Fitting a nanobody to a DUF2750 protein from Hymenobacter

The surface covered by this nanobody was a strongly acidic helix, with exposed hydrophobic side chains and neighboring strands and loops beside it. It belonged to a DUF2750 domain-containing protein from an unclassified Hymenobacter. Nothing here was measured: all structures and outcomes were predicted.

The target sequence was: MNTHKLQNILNLPAQERYGYFIRKAVDFEAVWLVKDKEGVVMLGDDSGSQCLPVWPEKAFAEQHITGDWESYLVEEMRLEDFLDWLEELQEERIHIAAFPKEDLQGVVVEAQEMKSHLLHELEQYE

The starting nanobody was: QVQLQESGGGLVMTGGSLRLSCAVSGRSLSFYEVAWFRQAPGKEREFVSGMRLGGRRTYSADSVKDRFTISRDKTKNTVYLQMNSLKPEDTAVYYCAATSSYSEDDELYEDELDYWGQGTQVTVSS

Backbone model:
């Protein structure tokens, strides 16, 4: 991905990055995560709840491999596995932070809600 | 700290069935990929069956895939291996293992697993 395209997408408002995430996750049939030695990295929210950050492409997740996160790794997850995992994340009351930027700002949705959006997008290709 | 404890091994006649259990303590199964490995005397430990994050996608080694089924019960935080049509070649110590990382490959390799149980002996007699 060239640097100008990457920067243009990062400059989108959070709601537009959410739409981009949904379309690209379906198009690439994958999502990207960040992990450490203890597993997939979670973010805390203001209420003390946990959120799972996800990115549509490797390059966007790699933007976060700096500072406190420099020892972390990016991990690709197949969309079909992610869809199954969203049901479990809902049961665990883990929300999804879609396509956060370096300041970790982004749309946060319930896991089941994101699953519904992804399935709806998949239907658009019928 | 996550701990794994296998049970359910024993002596069984050729053609018989056993169900192994792997009790997971410390954290919910929702965050782990879990696999069964086995080690026969004088042989290297080998992959038997695994379950991906999300709990729906499974993969088993060719030698067992139509006889063994991996499953789980999240309310008991326990993974199972149902072994049917047992053969003397299935005689081994069976190990439960887990990783908090997602694997793209169908097969999980021994060096990818972070946590291991103590093992349970399965002996299949003629």
């Amino acid at each position: 991905m060239n640097t100008h395209k990457l920067q243009n997408i990062l400059n989108l408002p959070a709601q537009e990055r959410y739409g981009y995430f949904i379309r690209k996750a379906v198009d690439f049939e994958a999502v990207w995560l960040v992990k450490d030695k203890e597993g997939v990295v979670m973010l805390g929210d203001d209420s003390g709840s946990q959120c799972l950050p996800v990115w549509p492409e490797k390059a966007f997740a790699e933007q976060h491999i700096t500072g406190d996160w420099e020892s972390y790794l990016v991990e690709e997850m197949r969309l079909e596995d992610f869809l199954d995992w969203l049901e479990e994340l809902q049961e665990e009351r883990i929300h999804i932070a879609a396509f956060p930027k370096e300041d970790l700002q982004g749309v946060v949705v319930e896991a089941q809600e994101m699953k519904s959006h992804l399935l709806h997008e998949l239907e658009q290709y019928e | 700290q996550v701990q794994l404890q296998e049970s359910g091994g024993g002596l069984v006649m050729t053609g018989g069935s056993l169900r192994l259990s792997c009790a997971v303590s410390g954290r919910s199964l929702s965050f782990y990929e879990v696999a069964w490995f086995r080690q026969a005397p004088g042989k290297e430990r080998e992959f038997v069956s695994g379950m991906r994050l999300g709990g729906r996608r499974t993969y088993s080694a060719d030698s067992v895939k139509d006889r063994f089924t991996i499953s789980r019960d999240k309310t008991k935080n326990t993974v199972y291996l149902q072994m049917n049509s047992l053969k003397p070649e299935d005689t081994a110590v069976y190990y439960c293992a887990a990783t908090s990382s997602y694997s793209e490959d169908d097969e999980l390799y021994e060096d990818e697993l972070d946590y291991w149980g103590q093992g349970t002996q399965v002996t299949v007699s003629s």

Residues were numbered sequentially along each chain, with no antibody numbering scheme. At the start, the binder's CDR1 and CDR2 loops lay along the target helix around Trp85 and Glu88, while CDR3 reached the strand around Met77 and the loop around Gly39. Each trial edited the binder and was compared with the best design so far, the incumbent.

Trial 1 combined G54N, E104Y and Y115N, and the score was essentially unchanged. In CDR2, Asn54 added a hydrogen bond to the target's Asp81. In CDR3, Tyr104 removed a negative charge from beside the target's Glu76 and kept the backbone hydrogen bond to Arg78, while Asn115 gave up a marginal contact with Glu38. The apparent gains brought no net benefit, and the starting design remained the incumbent.

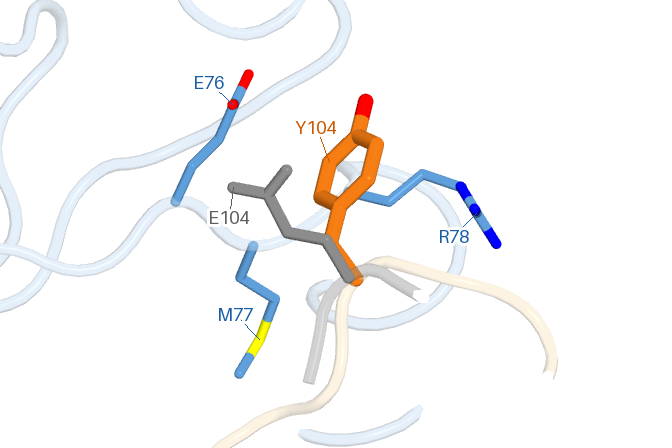
E104Y beside the target's Glu76, Met77 and Arg78, with the old side chain in gray, the new one in orange and target residues in blue. These views use one predicted model apiece and draw its polar contacts as dashes; some don't hold up in repeat predictions, and the text doesn't count them.

Trial 2, with S30H, R56H and D106W, was strongly disfavored by the calculation. The binder's Ser30 had hydrogen-bonded to Glu88 and Glu92 on the target helix, Arg56 had rested against Asp84, and Asp106 had grazed Arg78. The variant could not be placed reliably, so crowding by the new rings was only a possible explanation.

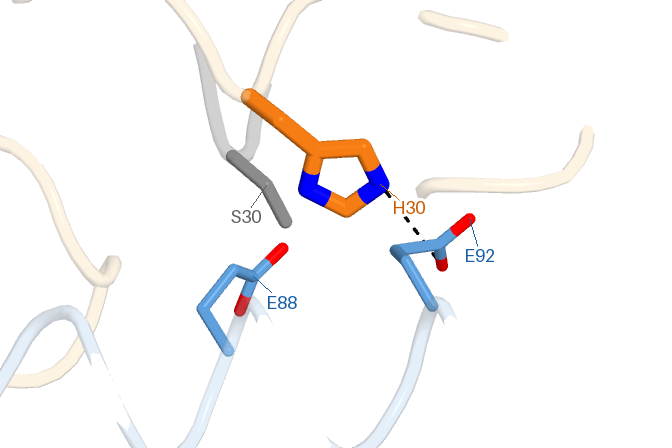
S30H beside the target's Glu88 and Glu92.

In trial 3, F31G, L53I and S100F were predicted to destabilize the complex severely, leaving no trustworthy pose. The binder's Phe31 had packed against the target's Met42 and Glu92, Leu53 against Met77 and Trp85, and Ser100 had hydrogen-bonded to the backbone of Glu38 and Gly39. Losing a packed ring or forcing a new one against that loop could each have been costly.

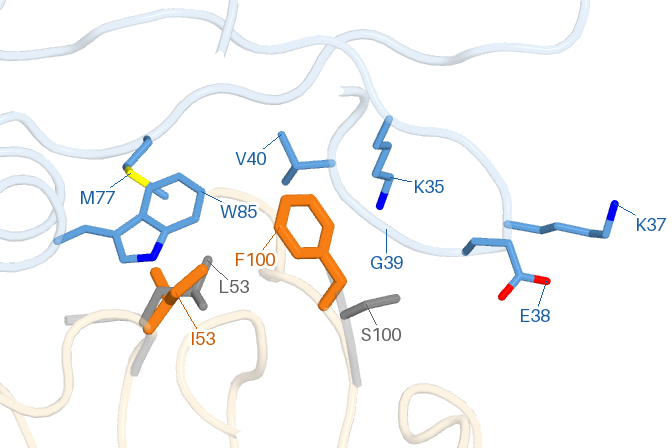
S100F and L53I laid onto the incumbent's pose, near the target's Glu38, Gly39, Met77 and Trp85.

Trial 4 made L53M, R57K and S103A, and the calculation had no real preference. The binder's Met53 kept the target's Trp85 but lost Met77, while Phe31 picked up Trp85 and Leu89. Lys57 preserved the salt bridges to the target's Glu80 and Asp81, and position 103 stayed out of contact. Similar chemistry seemed to give a similar result, and the incumbent stood.

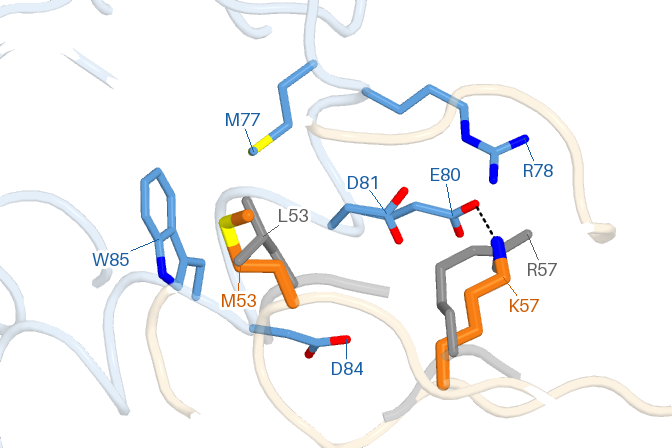
R57K and L53M near the target's Met77, Glu80, Asp81 and Trp85.

Trial 5 introduced S28H, G55N and R56S and was far inferior by the score. The binder's Ser28 had hydrogen-bonded to the target's Glu92, the Gly55 backbone to Glu88, and Arg56 had lain against Asp84. All the edits thus disturbed the grip on the acidic helix, but without a dependable pose the blame could not be divided.

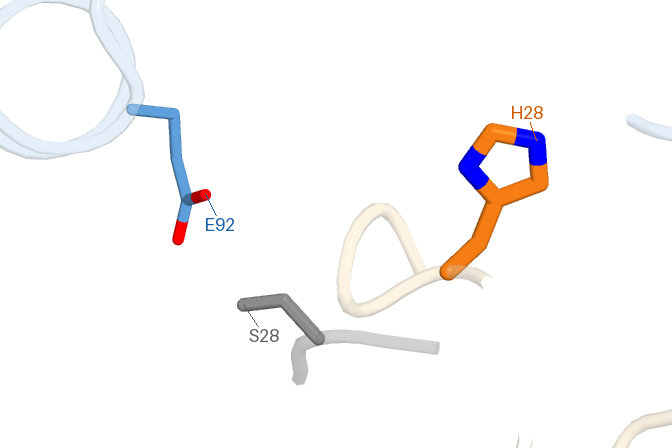
S28H laid onto the incumbent's pose, beside the target's Glu92.

Trial 6 brought L53P, S100G and E104A, and the variant was predicted to bind more tightly. In CDR2, Pro53 still packed on the target's Trp85 and may have stiffened the loop. In CDR3, Gly100 traded the serine's hydrogen bonds for a backbone-to-backbone bond with the target's Val40, and Ala104 removed the charge next to Glu76. Elsewhere, the binder's Arg52 gained a salt bridge to Asp81 and its Gly54 a backbone hydrogen bond to Glu88. No edit could be credited alone, and all three passed into the new incumbent.

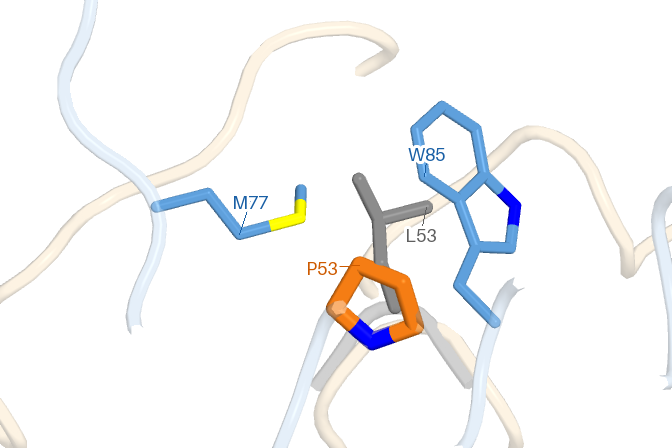
L53P beside the target's Met77 and Trp85.

Trial 7 tested S101A alone and left the predicted binding about where it was. The binder's Ser101 had lost its hydrogen bond to the target's Lys35 in the previous trial, and alanine likewise only brushed Lys35 and Gly39. The hydroxyl apparently contributed little, and the incumbent kept its serine.

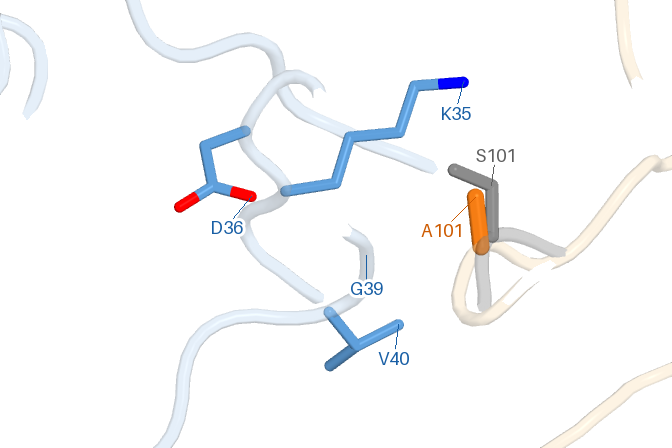
S101A near the target's Lys35, Asp36, Gly39 and Val40.

With S30G, Y102W and S103R, trial 8 was predicted to bind far more weakly, and no credible pose emerged. The binder's Tyr102 had lain along the target's Glu76 and Met77, hydrogen-bonding to Asp81 and the Arg78 backbone. Tryptophan is bulkier and lacks that hydroxyl, a plausible cause. However, Gly30 also removed a side chain bonded to the target's Glu92, and Arg103 added a charge where there had been no steady contact.

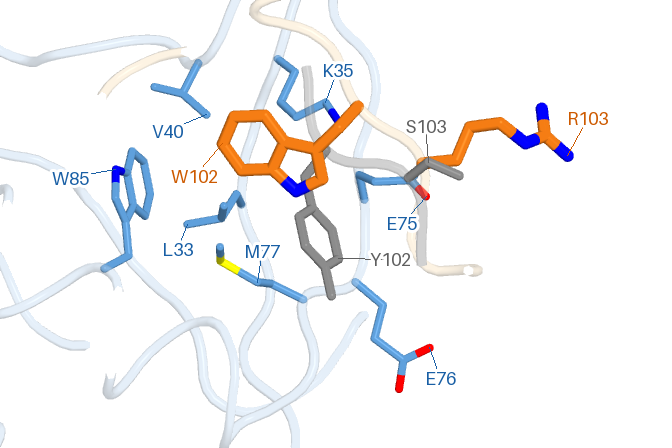
Y102W and S103R near the target's Lys35, Val40, Glu76 and Met77.

Trial 9, comprising S30A, R57K and D114Y, was disfavored by the calculation. The binder's Ala30 kept its backbone hydrogen bond to the target's Trp85 but could not bond to Glu92. Lys57 retained the arginine's salt bridges, and Tyr114 made new contacts with the target's Lys37 and Glu38. Meanwhile, salt bridges from the binder's Arg56 to Asp84 and Lys74 to Glu88 disappeared. Losses along the helix may have outweighed gains at the loop.

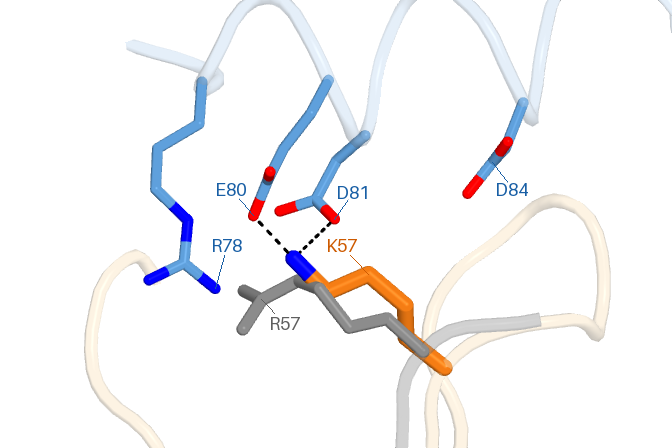
R57K near the target's Arg78, Glu80, Asp81 and Asp84.

The single edit of trial 10, G54E, was predicted to destabilize the complex greatly. The binder's Gly54 had offered a backbone hydrogen bond to the target's Glu88, with Asp81 and Asp84 nearby. The variant had no reliable pose, but repulsion among carboxylates was a likely reason, since neutral asparagine had been tolerated here in trial 1, albeit with other edits.

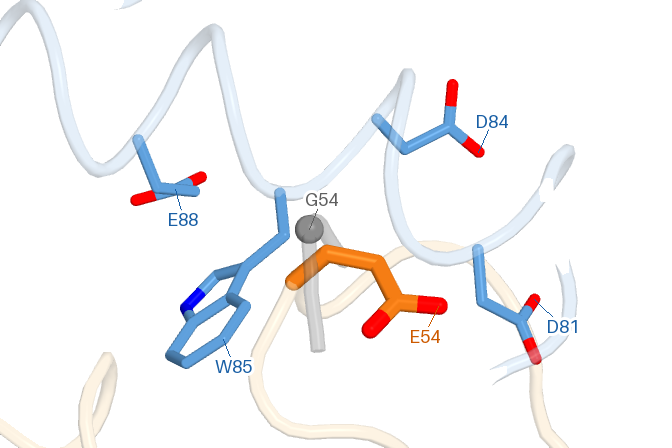
G54E among the target's Asp81, Asp84, Trp85 and Glu88.

Trial 11 made only R56K, which proved superior by the score and joined the incumbent. Like the arginine, this CDR2 lysine packed on the target's Asp84 and sat near the target's Lys115, but its salt bridge went to Glu87 instead of Asp84. The binder's Arg57 also lost its bridge to Glu80. A positive charge suited this acidic stretch, though the contacts did not explain why lysine did better.

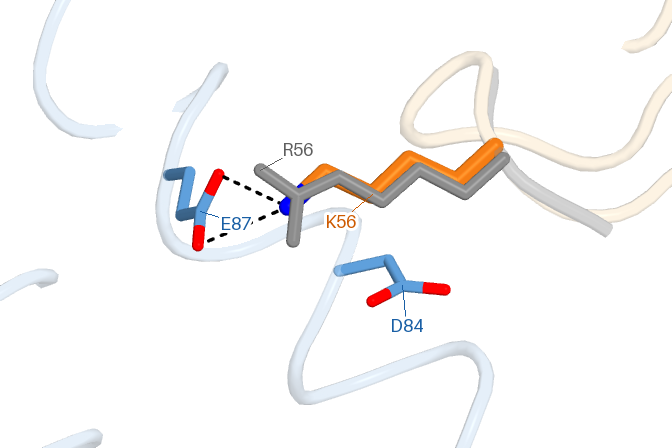
R56K beside the target's Asp84 and Glu87.

In trial 12, V34L alone was predicted to weaken binding. Neither side chain at this CDR1 position steadily touched the target, yet the binder's Tyr102 lost its hydrogen bond to the target's Arg78 backbone. The larger leucine may have altered packing within the nanobody and nudged CDR3.

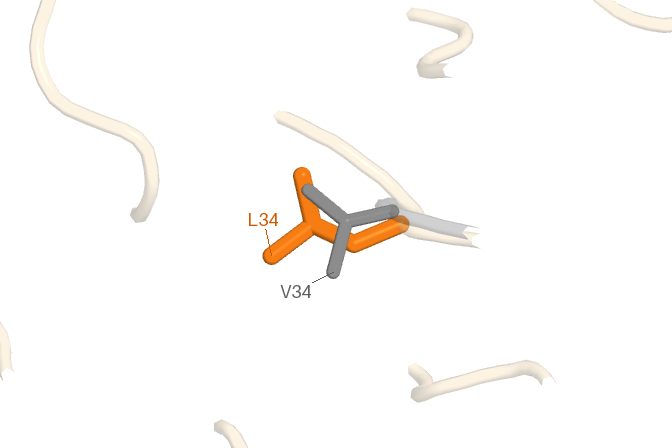
V34L, with no target residue close enough to be drawn.

Trial 13 joined G54F, G55P and D114T, and the calculation disfavored it heavily, giving no convincing placement. The binder's Gly54 had bonded to the target's Glu88, whereas Gly55 and Asp114 had made only glancing contacts. Replacing neighboring glycines with a large ring and a rigid proline could have distorted the CDR2 turn against the helix.

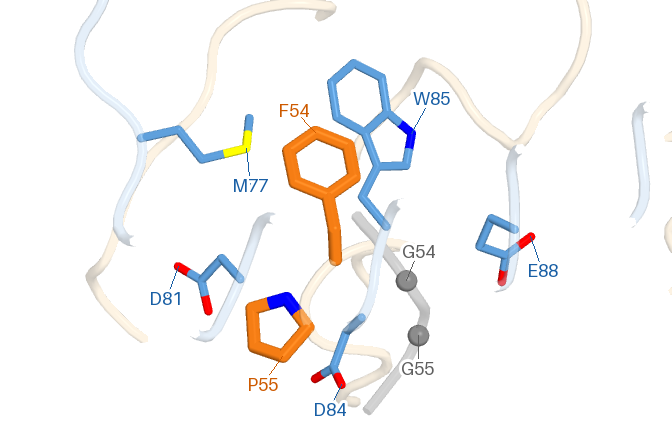
G54F and G55P near the target's Asp81, Asp84, Trp85 and Glu88.

Trial 14 applied S30T, E33T and R52F, which together were predicted to stabilize the complex. The binder's Thr30 kept the serine's hydrogen bonds to the target's Trp85 and Glu92 while adding a methyl group. Thr33 stayed out of contact but removed a negative charge from a binder facing an acidic surface. Phe52 made no steady contact, giving up both a salt bridge to the target's Asp81 and an unfavorable closeness to Arg78. The binder's Arg57 now packed on those residues, while Lys56 lost its bridge to Glu87. The source of the gain was unclear, and all three edits were carried forward.

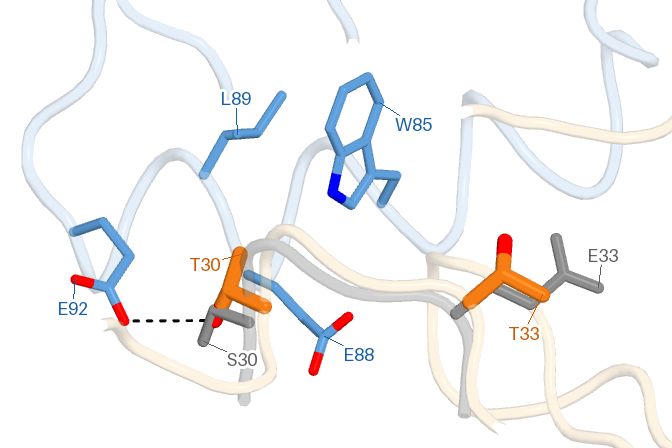
S30T and E33T with the target's Trp85, Glu88, Leu89 and Glu92.

Trial 15 tried S28R, T30L and G54L and came out far inferior by the score. The binder's Arg28 formed a salt bridge with the target's Glu92, Leu30 packed on Trp85 and Leu89, and Leu54 on Asp81, Asp84 and Trp85. Against that, the hydrogen bonds from Thr30 to Glu92, Gly54 to Glu88 and Gly100 to Val40 were gone. Larger side chains seemed to have bought contact at the expense of a close polar fit.

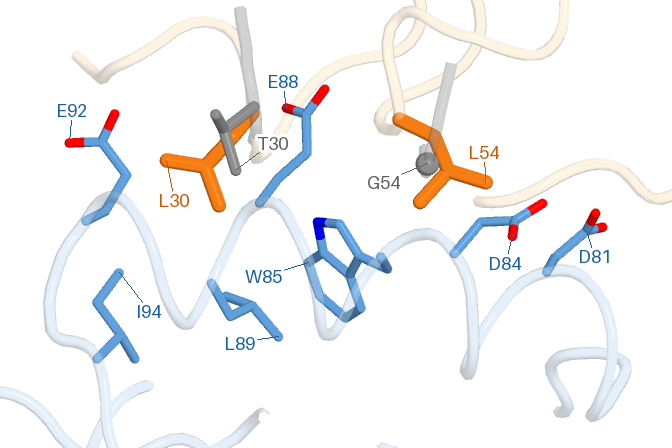
T30L and G54L along the target helix at Asp81, Asp84, Trp85, Glu88, Leu89 and Glu92.

Trial 16 changed CDR3 with Y102I, D106E and Y115F, and weaker binding was predicted. The binder's Ile102 found hydrophobic partners in the target's Leu33, Val40 and Met77, but could not reproduce the tyrosine's hydrogen bonds to Asp81 and the Arg78 backbone. Glu106 lost the salt bridge that Asp106 had by then formed with the target's Arg78, and Phe115 made no steady contact. The new packing apparently did not repay the polar losses.

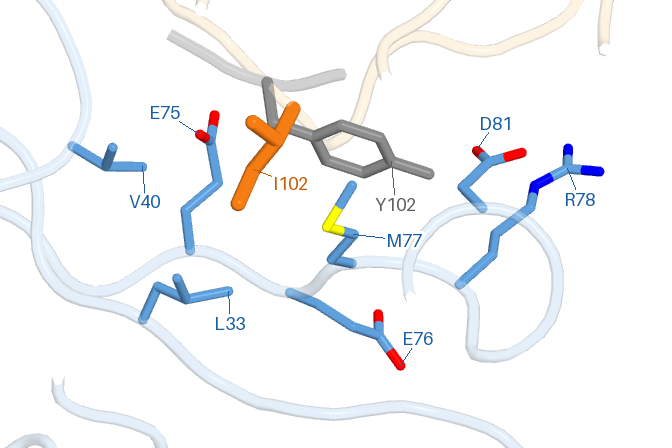
Y102I among the target's Leu33, Val40, Met77, Arg78 and Asp81.

In trial 17, P53Y, S101Y and Y102N were predicted to destabilize the complex substantially. The binder's Tyr53 still packed on the target's Met77 and Trp85, and Tyr101 reached Lys35. Asn102, however, retained only the backbone hydrogen bond to the target's Glu75, and the binder's Gly54 and Lys56 let go of Glu88 and Asp84. Both the missing ring at 102 and added bulk in CDR2 could have contributed.

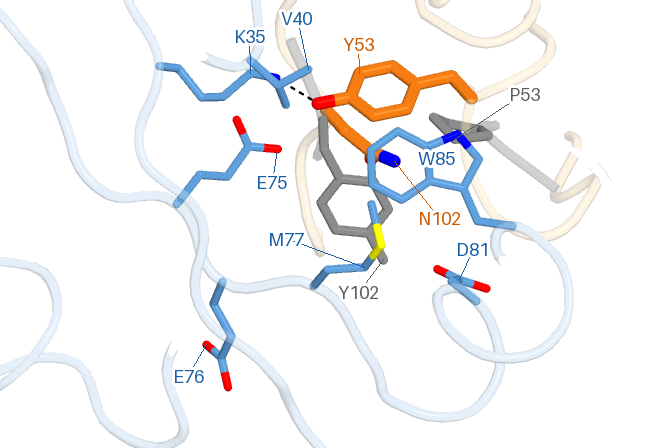
Y102N and P53Y near the target's Glu75, Glu76, Met77, Asp81 and Trp85.

The best design overall was therefore the incumbent from trial 14, carrying S30T, E33T, R52F, L53P, R56K, S100G and E104A. It was far superior to the start by the score, and its interface was predicted with confidence.

Its sequence was: QVQLQESGGGLVMTGGSLRLSCAVSGRSLTFYTVAWFRQAPGKEREFVSGMFPGGKRTYSADSVKDRFTISRDKTKNTVYLQMNSLKPEDTAVYYCAATGSYSADDELYEDELDYWGQGTQVTVSS

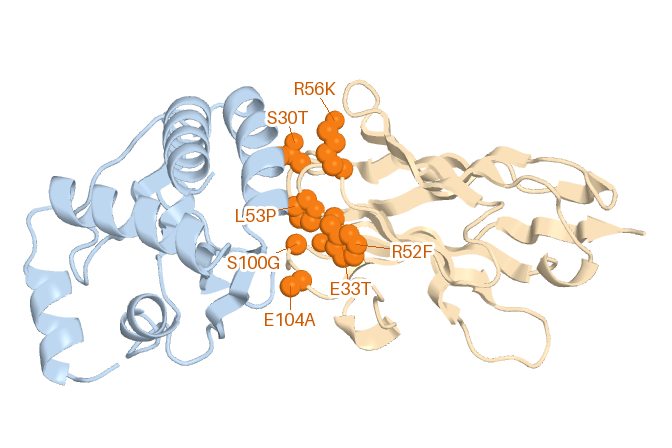
The whole final complex, with the target in pale blue, the binder in pale orange and the side chains that differ from the start as orange spheres.

Along the target helix, the predictions favored small hydroxyl side chains at binder positions 28 and 30 to meet Glu92, with Phe31 covering the target's Met42 and Ile94. They favored a compact CDR2, with Pro53 against the target's Met77 and Trp85 and Gly54 presenting its backbone to Glu88. Positive charges lined the acidic face: the binder's Lys56 by Asp84, Arg57 by Asp81, and framework Arg72 and Lys74 by Glu88, although the framework pair was never edited.

In CDR3, the favored design used Gly100 to pair with the target's Val40 backbone, and Tyr102 to pack along the strand while hydrogen-bonding to Arg78 and Asp81. The binder's Ala104 and Asp106 engaged the same Arg78 through a backbone hydrogen bond and a salt bridge. The clearest things to avoid, from single edits, were glutamate at binder position 54 and leucine at 34. Combined edits also argued against bulk at 28, 30 and 54, losing the hydroxyl at 30, and replacing Tyr102. On this surface, the predictions favored a close, charge-matched fit over added bulk.